# Editing a minibinder against a Deinococcus S9 family peptidase

Target, an S9 family peptidase from Deinococcus (possibly one domain of it): MLTLTLCSAGQAATSTSPAVHPGQVFREAATGTLFAAQQGNGIDFNLWFDPAGPKAPRLILSRAALPATNLIVGADFGKGNTVYALVQRELTRQRSEQDVFALDRVYGTRTMLFRLSTLGLQTAVGESFRYDPSTDRVVFTASKAARINGQVGMVSSTYSYGPIASKTRTLLKIQ

Starting binder: EEEEEEEEEDERIRPILEPLAKVIDKEIDIVEKLAAISNNPDYRKLLYELKFIRRMVTDLIEFLKEEEEEEER

Predicted structure:
């Protein structure tokens, strides 16, 4: 039960303190860490990039910059400066969508890549969301309603979508 | 036969899913108030889980509606 932010802000805290990311950590890599956290005293969780070394974390996706974004569900590093983010957008109380964006962690630009529902999918699990650099595809486990042996329920499968740089992307069911 | 068992089960499930969605909506309202008062990240995590479940309930409702519409055609 630690106040996640400035309780360790003394001069001595800079020498040996581990990096503390106050929200959900999506990915740790040699280049840095992707995590969700509030900005200042606000209650909104935003997507941040904490570069390796002494530089301060940077805000790379604000909920305010993407209206109706309610949750940052997952994130992973792409090639170069790219970060892929899976967000859940609450369009109304009864209607939400999950969208994948490509973000530039240096220049701050963003591009919507796809909406899960346009692929016939409904809900992806955030911890499963990954970018595969060898194929240039995003990989994720997603659930959808289906009938199996006469019973309706939620069925999960693992999908791969890309190549992202291609004009023609395909959805492949892996598992 | 199996199709009769499917239709009987579907008829029992349909009228429950809508009230379930409404209950989850009320839970979301309550947790939103908690998250607005406190910076505790567990309340935001709880809100995420409720919204995730709510989306799944909507997906089930829409699936059954689409099947019903296809059968009527």

All structures and binding effects here are computer predictions, not measurements.

## Aspartate 29 to tyrosine, tyrosine 48 to aspartate, phenylalanine 52 to tyrosine

The starting binder is our first working design. Its Asp29 forms a salt bridge with target Arg93, Tyr48 rests on target Leu71 and Val73, and Phe52 on target Thr123. In the model, these edits seem to hurt, and we drop them. No reliable bound arrangement emerges. Losing a charge pair or placing a carboxylate on nonpolar side chains could each be responsible.

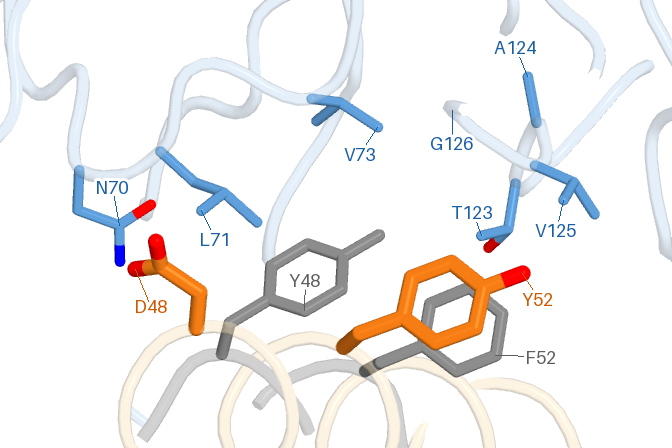
Phenylalanine 52 to tyrosine and tyrosine 48 to aspartate near target Leu71, Val73 and Thr123, with old side chains gray, new ones orange and target residues blue. In every panel, a dashed line is a polar contact in that particular model; the text follows the consensus of the predictions, so the two can differ.

## Glutamate 6 to glutamine, glutamate 9 to asparagine, aspartate 59 to threonine

Binder Glu6 pairs with target Arg147, Glu9 grazes target Gln151, and Asp59 hydrogen-bonds to target Thr123. This variant is predicted to perform like the working design, which stays. The salt bridge and hydrogen bond disappear, while Thr59 lies against target Gln122 and Met154. Neither lost bond appears essential.

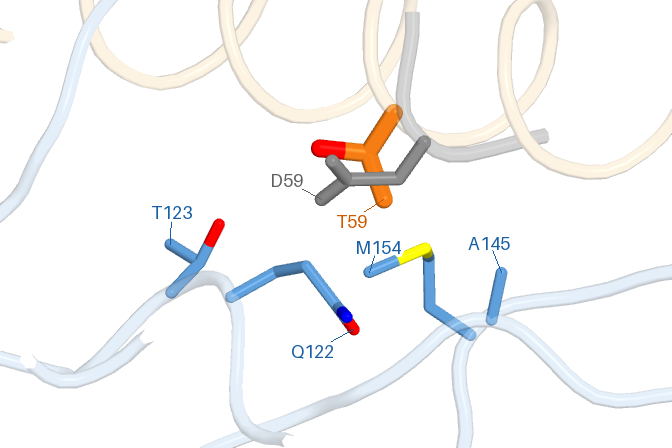
Aspartate 59 to threonine, with target Gln122, Thr123 and Met154.

## Glutamate 9 to aspartate, aspartate 10 to leucine, arginine 44 to lysine

Besides Glu9's light contact, binder Asp10 pairs with target Arg147, and Arg44 touches target Phe45 and bonds to the Ile43 backbone. Introduce these edits and what you get is a predicted decline in binding, so we discard them. The model cannot place the binder reliably. Removing Asp10's charge is a plausible but untested cause.

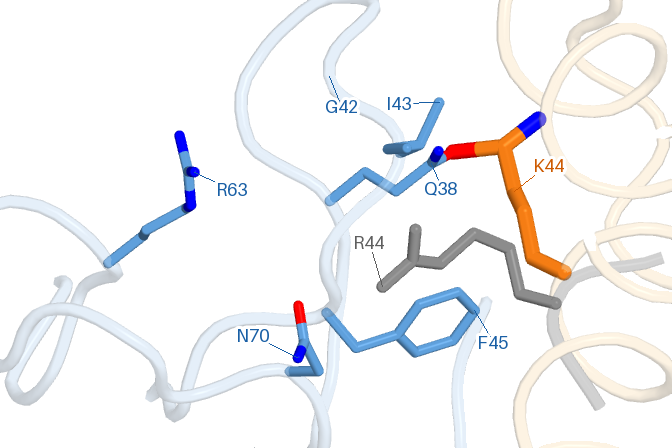
Arginine 44 to lysine, with target Ile43 and Phe45.

## Arginine 44 to glutamine, tyrosine 48 to lysine, arginine 55 to tyrosine

Binder Arg44 and Tyr48 cover target Phe45, Leu71 and Val73, while Arg55 hydrogen-bonds to target Ser96, Gln122 and Thr123. In our computational screen, this trio is predicted to leave binding unchanged, and it is not kept. Gln44 and Lys48 largely disengage, but Tyr55 bonds to target Glu90, and binder Arg54 and Thr58 reach target Gln94. Gains may offset losses.

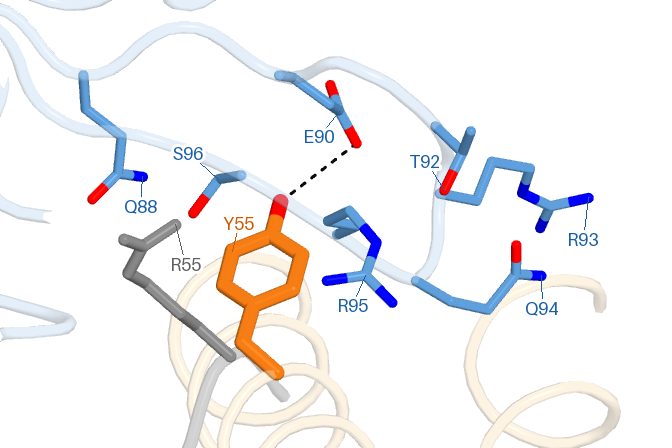
Arginine 55 to tyrosine, with target Glu90, Gln94, Arg95 and Ser96.

## Aspartate 25 to glycine, lysine 51 to serine, aspartate 59 to leucine

Binder Asp25 touches target Arg93, Lys51 touches target Glu90, and Asp59 meets target Gln122 and Thr123. Predicted binding after these edits is on par with that of the working design, which we retain. Gly25 and Ser51 make little contact, while Leu59 still meets both partners. The original side chains probably contribute modestly.

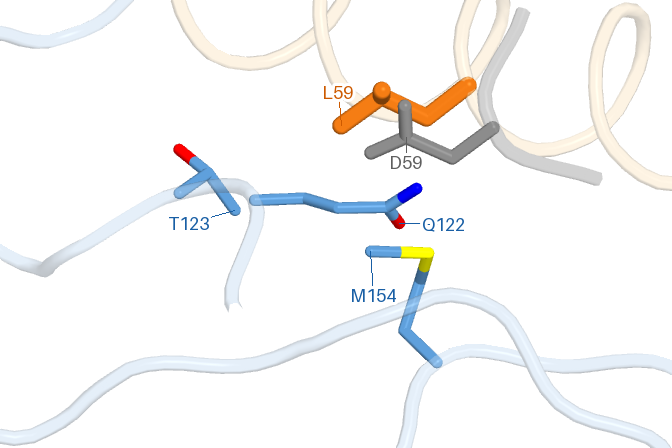
Aspartate 59 to leucine, with target Gln122 and Thr123.

## Tyrosine 48 to isoleucine

Binder Tyr48 spans target Leu71 and Val73. The variant versus the working design: equivalent in prediction, and not adopted. Ile48 holds only Val73, and the binder shifts, with Arg44 bonding to target Gln24 as Arg55 loses some contacts. This patch apparently accepts a smaller nonpolar group.

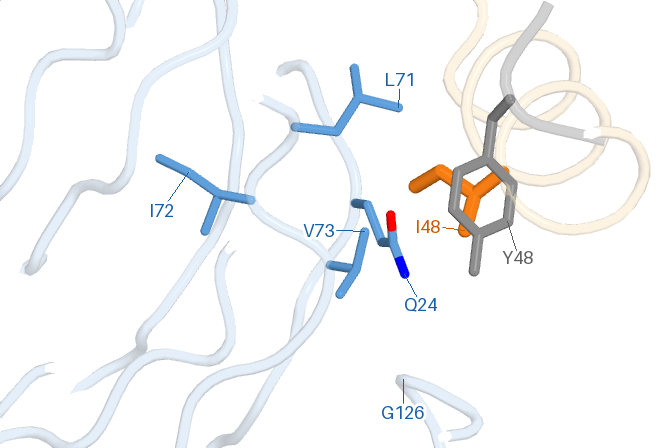
Tyrosine 48 to isoleucine, with target Leu71 and Val73.

## Leucine 60 to valine

Binder Leu60 sits against target Gly153 and Met154. The change seems to hurt predicted binding, so leucine stays. Val60 reaches only Met154, and binder Arg55 loses its bonds to target Ser96. Glycine has no side chain to meet a partner halfway, so valine is probably too short.

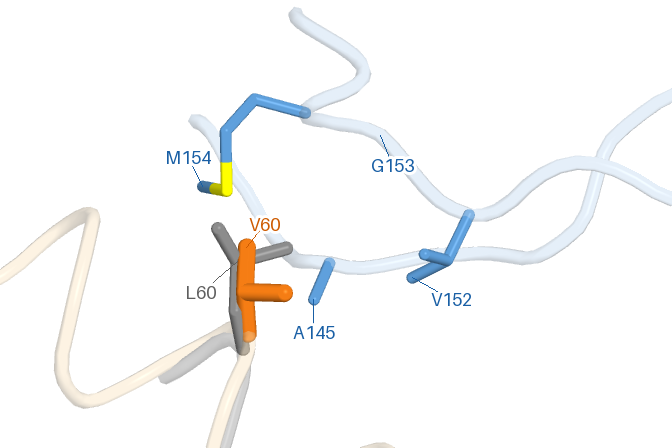
Leucine 60 to valine, with target Gly153 and Met154.

## Glutamate 9 to glutamine

Binder Glu9 only brushes target Gln151. The binder bearing glutamine is predicted to match the working design and is set aside. Gln9 hydrogen-bonds to Gln151, and other contacts come and go. An exposed hydrogen bond may gain little because water offers the same.

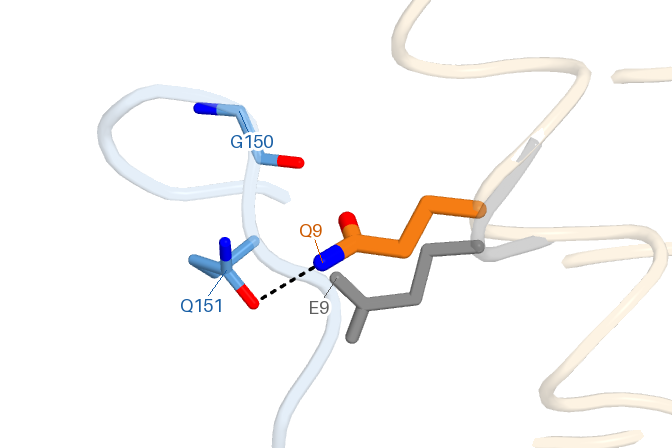
Glutamate 9 to glutamine, with target Gly150 and Gln151.

## Arginine 44 to valine

Binder Arg44 contacts target Phe45 and the Ile43 backbone. Introduce valine and you get no predicted shift in binding, so the working design stands. Val44 keeps the Phe45 contact without the hydrogen bond, suggesting that arginine's charged tip adds little.

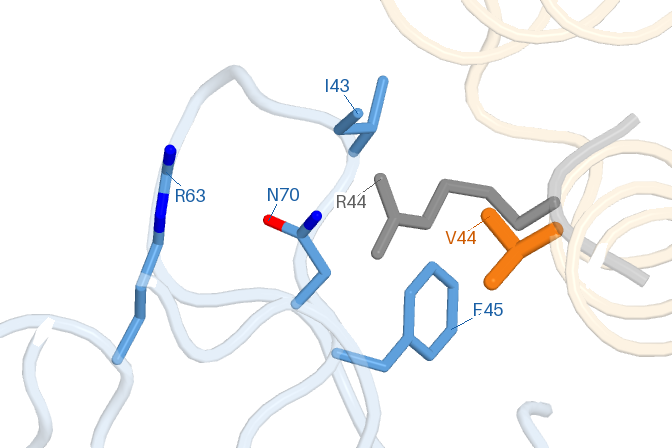
Arginine 44 to valine, with target Ile43 and Phe45.

## Aspartate 10 to valine, asparagine 39 to glutamate, glutamate 67 to aspartate

Binder Asp10 and Glu67 both pair with target Arg147, and Asn39 bonds to target Gln38. Our screen predicts that these edits weaken binding, and we leave them behind. No dependable complex results. Both variants that make position 10 nonpolar fare worse, which suggests its charge matters, though neither isolates it.

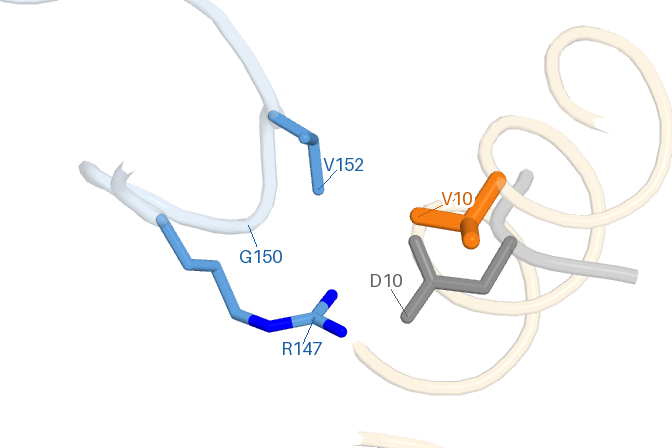
Aspartate 10 to valine, with target Arg147 and Val152.

## Proline 41 to isoleucine, tyrosine 48 to leucine, methionine 56 to phenylalanine

Binder Pro41 has no lasting contact, Tyr48 covers target Leu71 and Val73, and Met56 touches target Met154. Computed binding after these edits is level with the working design, which remains. Ile41 reaches target Gly23 and Phe45, Phe56 adds target Thr123, and Leu48 holds only Leu71. The contacts do not explain why the added packing brings no gain.

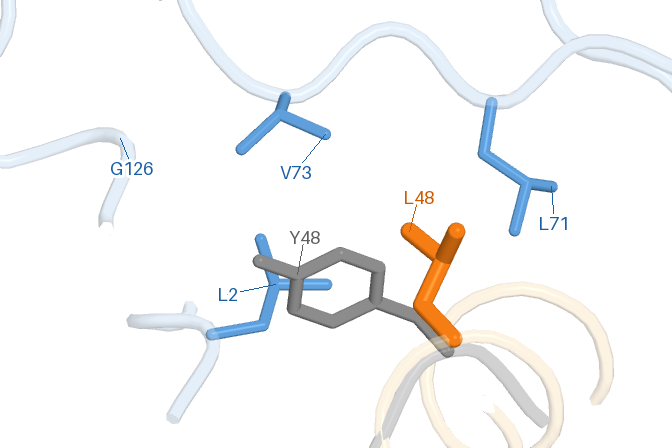
Tyrosine 48 to leucine, with target Leu71 and Val73.

## Arginine 44 to tyrosine, arginine 55 to histidine, leucine 60 to phenylalanine

Binder Arg44 meets target Ile43 and Phe45, Arg55 bonds to target Ser96, Gln122 and Thr123, and Leu60 touches target Gly153 and Met154. This variant versus the working design: stronger in prediction, so it becomes the new working design.

Tyr44 keeps its partners and adds hydrogen bonds to target Gln38 and the Gly42 backbone. His55 retains bonds to Ser96 and Gln122 while also nestling against target Gln88 and Gln98. Phe60 extends to target Ala145 and Val152, consistent with valine having been too small. Broad, fairly rigid rings may fill these sites better, but no single edit can be credited.

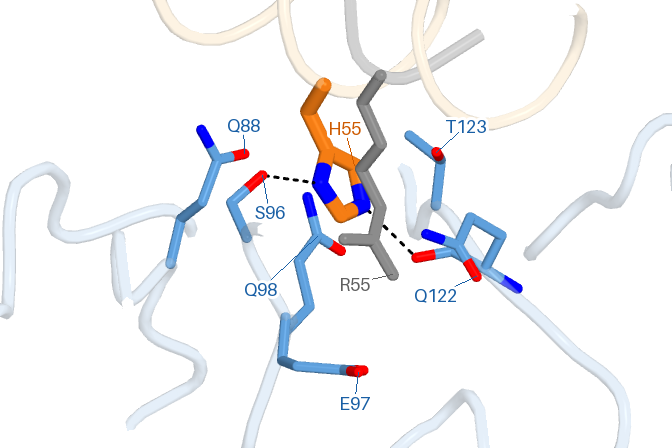
Arginine 55 to histidine, with target Gln88, Ser96, Gln98, Gln122 and Thr123.

## Phenylalanine 52 to asparagine

Binder Phe52 leans on target Thr123. The change seems to hurt predicted binding badly and is rejected. The model finds no convincing placement. The ring probably shields surface that a small polar amide cannot, so a short list of contacts can understate a residue's role.

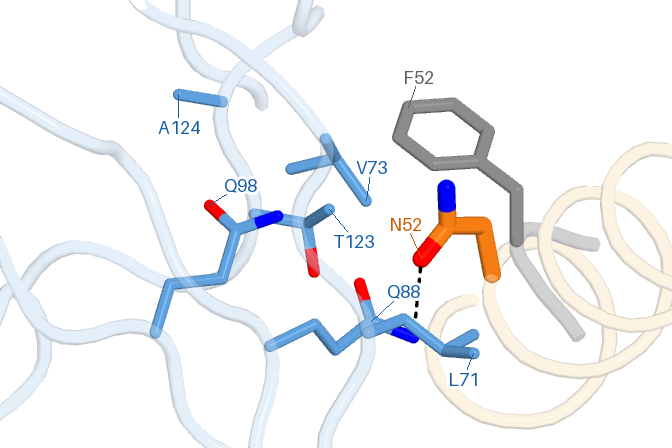
Phenylalanine 52 to asparagine, with target Leu71, Val73 and Thr123.

## Threonine 58 to leucine

Binder Thr58 just reaches target Gln94. The binder bearing leucine is predicted to outperform the working design and replaces it. Leu58 settles against Gln94. Binder Tyr48 gains a bond to the target Val73 backbone and His55 one to target Thr123, although Tyr44 loses some contacts. Leucine's longer reach and greater preference for helices may both help.

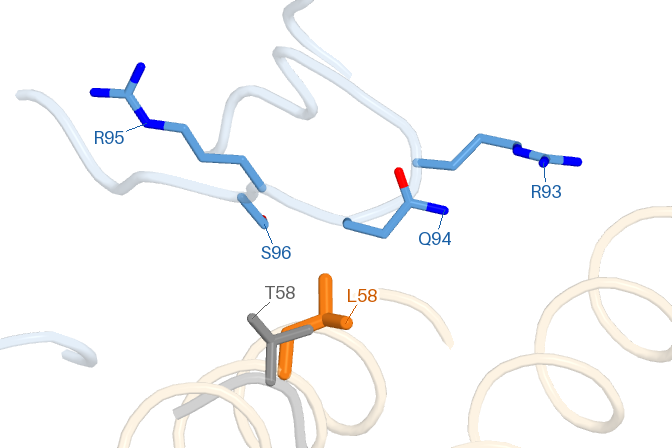
Threonine 58 to leucine, with target Arg93, Gln94 and Arg95.

## Phenylalanine 63 to proline

Binder Phe63 lies across target Ala145, Ala146, Arg147 and Val152. Introduce proline and you get a steep predicted decline in binding, so phenylalanine stays. No trustworthy complex is modelled. Proline removes a broad nonpolar contact and probably also distorts the second helix.

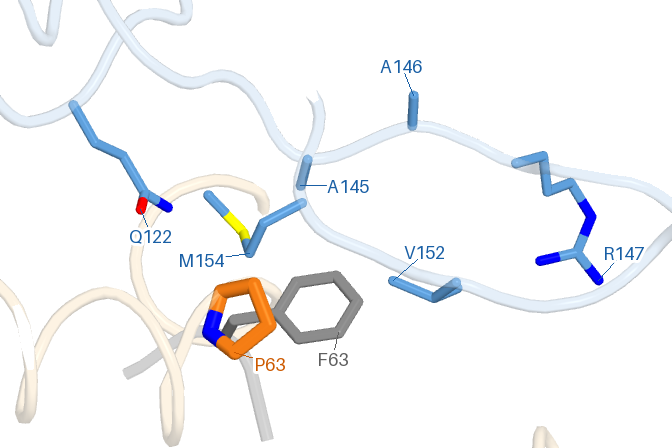
Phenylalanine 63 to proline, with target Ala145, Ala146, Arg147 and Val152.

## Glutamate 6 to aspartate

Binder Glu6 pairs with target Arg147 and touches target Gly150. Our screen predicts unchanged binding, and we keep glutamate. The shorter Asp6 loses the salt bridge and only skims Gly150. Binder Asp10 and Glu67 probably satisfy Arg147 well enough.

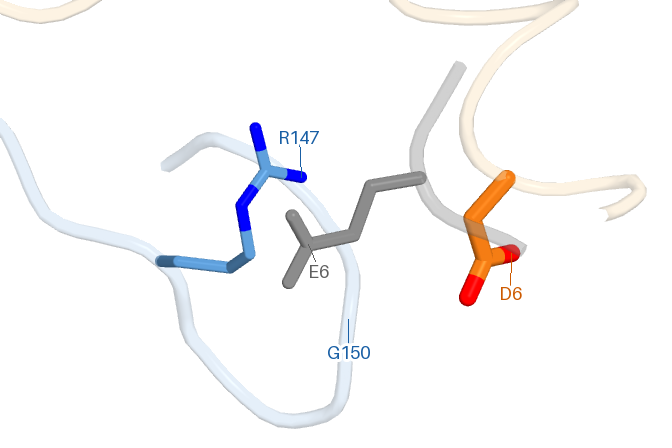
Glutamate 6 to aspartate, with target Arg147 and Gly150.

## Phenylalanine 52 to tyrosine

Binder Phe52 rests on target Thr123. Predicted binding after this edit is on par with the working design, which is retained. Tyr52 keeps that contact and bonds to the target Ala124 backbone. Compared with asparagine, this suggests the ring is what counts. It also points to the other edits in the first variant as the trouble, though the background differs.

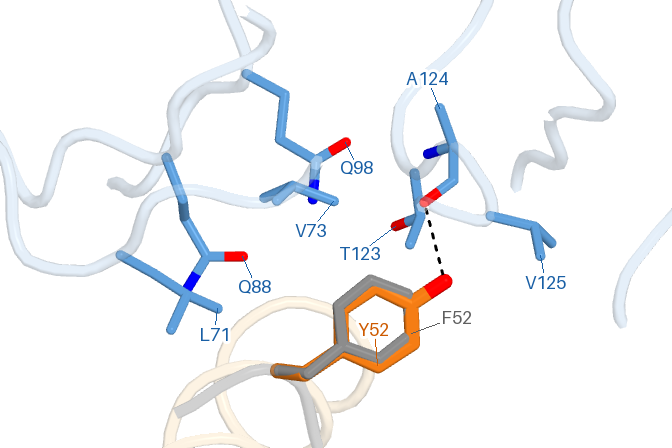
Phenylalanine 52 to tyrosine, with target Thr123 and Ala124.

## Glutamate 6 to proline, tyrosine 48 to arginine, phenylalanine 63 to histidine

Binder Glu6 pairs with target Arg147, Tyr48 now covers target Gln24, Phe45, Leu71 and Val73, and Phe63 spans target Ala145 to Arg147 and Val152. This variant versus the working design: far weaker in prediction, and discarded. Pro6 loses the salt bridge, Arg48 trades Val73 for a bond to the target Ile72 backbone, and His63 holds only Ala145. Positions 6 and 48 tolerate several other edits, so the smaller, more polar ring at 63 is the leading suspect, though unproven.

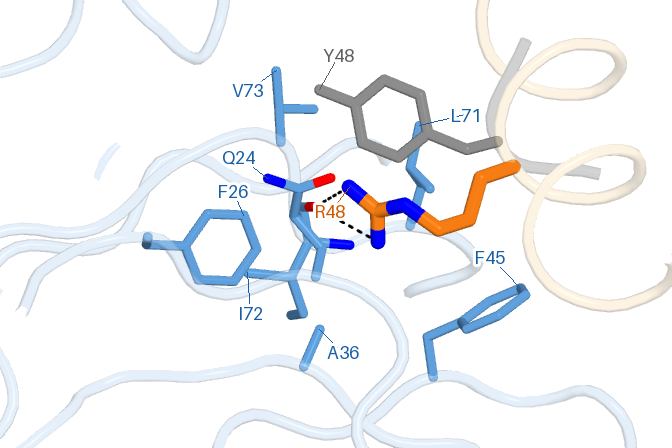
Tyrosine 48 to arginine, with target Gln24, Phe45, Leu71, Ile72 and Val73.

## What this target wants from a binder

The best design overall carries arginine 44 to tyrosine, arginine 55 to histidine, threonine 58 to leucine and leucine 60 to phenylalanine. It is predicted to bind far better than the start, with a confidently modelled interface.

Final binder: EEEEEEEEEDERIRPILEPLAKVIDKEIDIVEKLAAISNNPDYYKLLYELKFIRHMVLDFIEFLKEEEEEEER

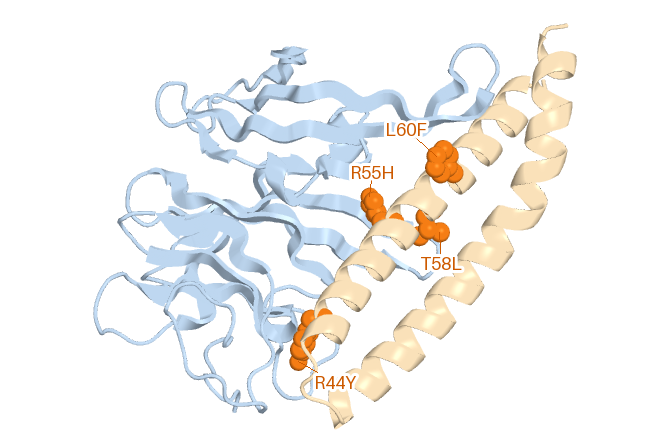
The whole final complex, with the target pale blue, the binder pale orange and side chains that differ from the start as orange spheres.

The predictions favor an interface carried by the binder's second helix. They call for an aromatic ring at 52 against target Thr123, and large nonpolar side chains at 60 and 63 over target Ala145, Val152 and their neighbors. Leucine suits position 58 beside target Gln94. Rings that can hydrogen-bond, Tyr44 at target Gln38 and His55 at target Ser96 and Thr123, are favored as a set with Phe60.

Binder Asp10 and Glu67 seem worth keeping acidic beside target Arg147, although that evidence comes from combined edits. Positions 6, 9, 48 and 59 are more forgiving. The predictions argue against shrinking 60, putting a small polar residue at 52 or replacing Phe63, especially with proline, and they give little reason to expect a gain from an extra hydrogen bond alone.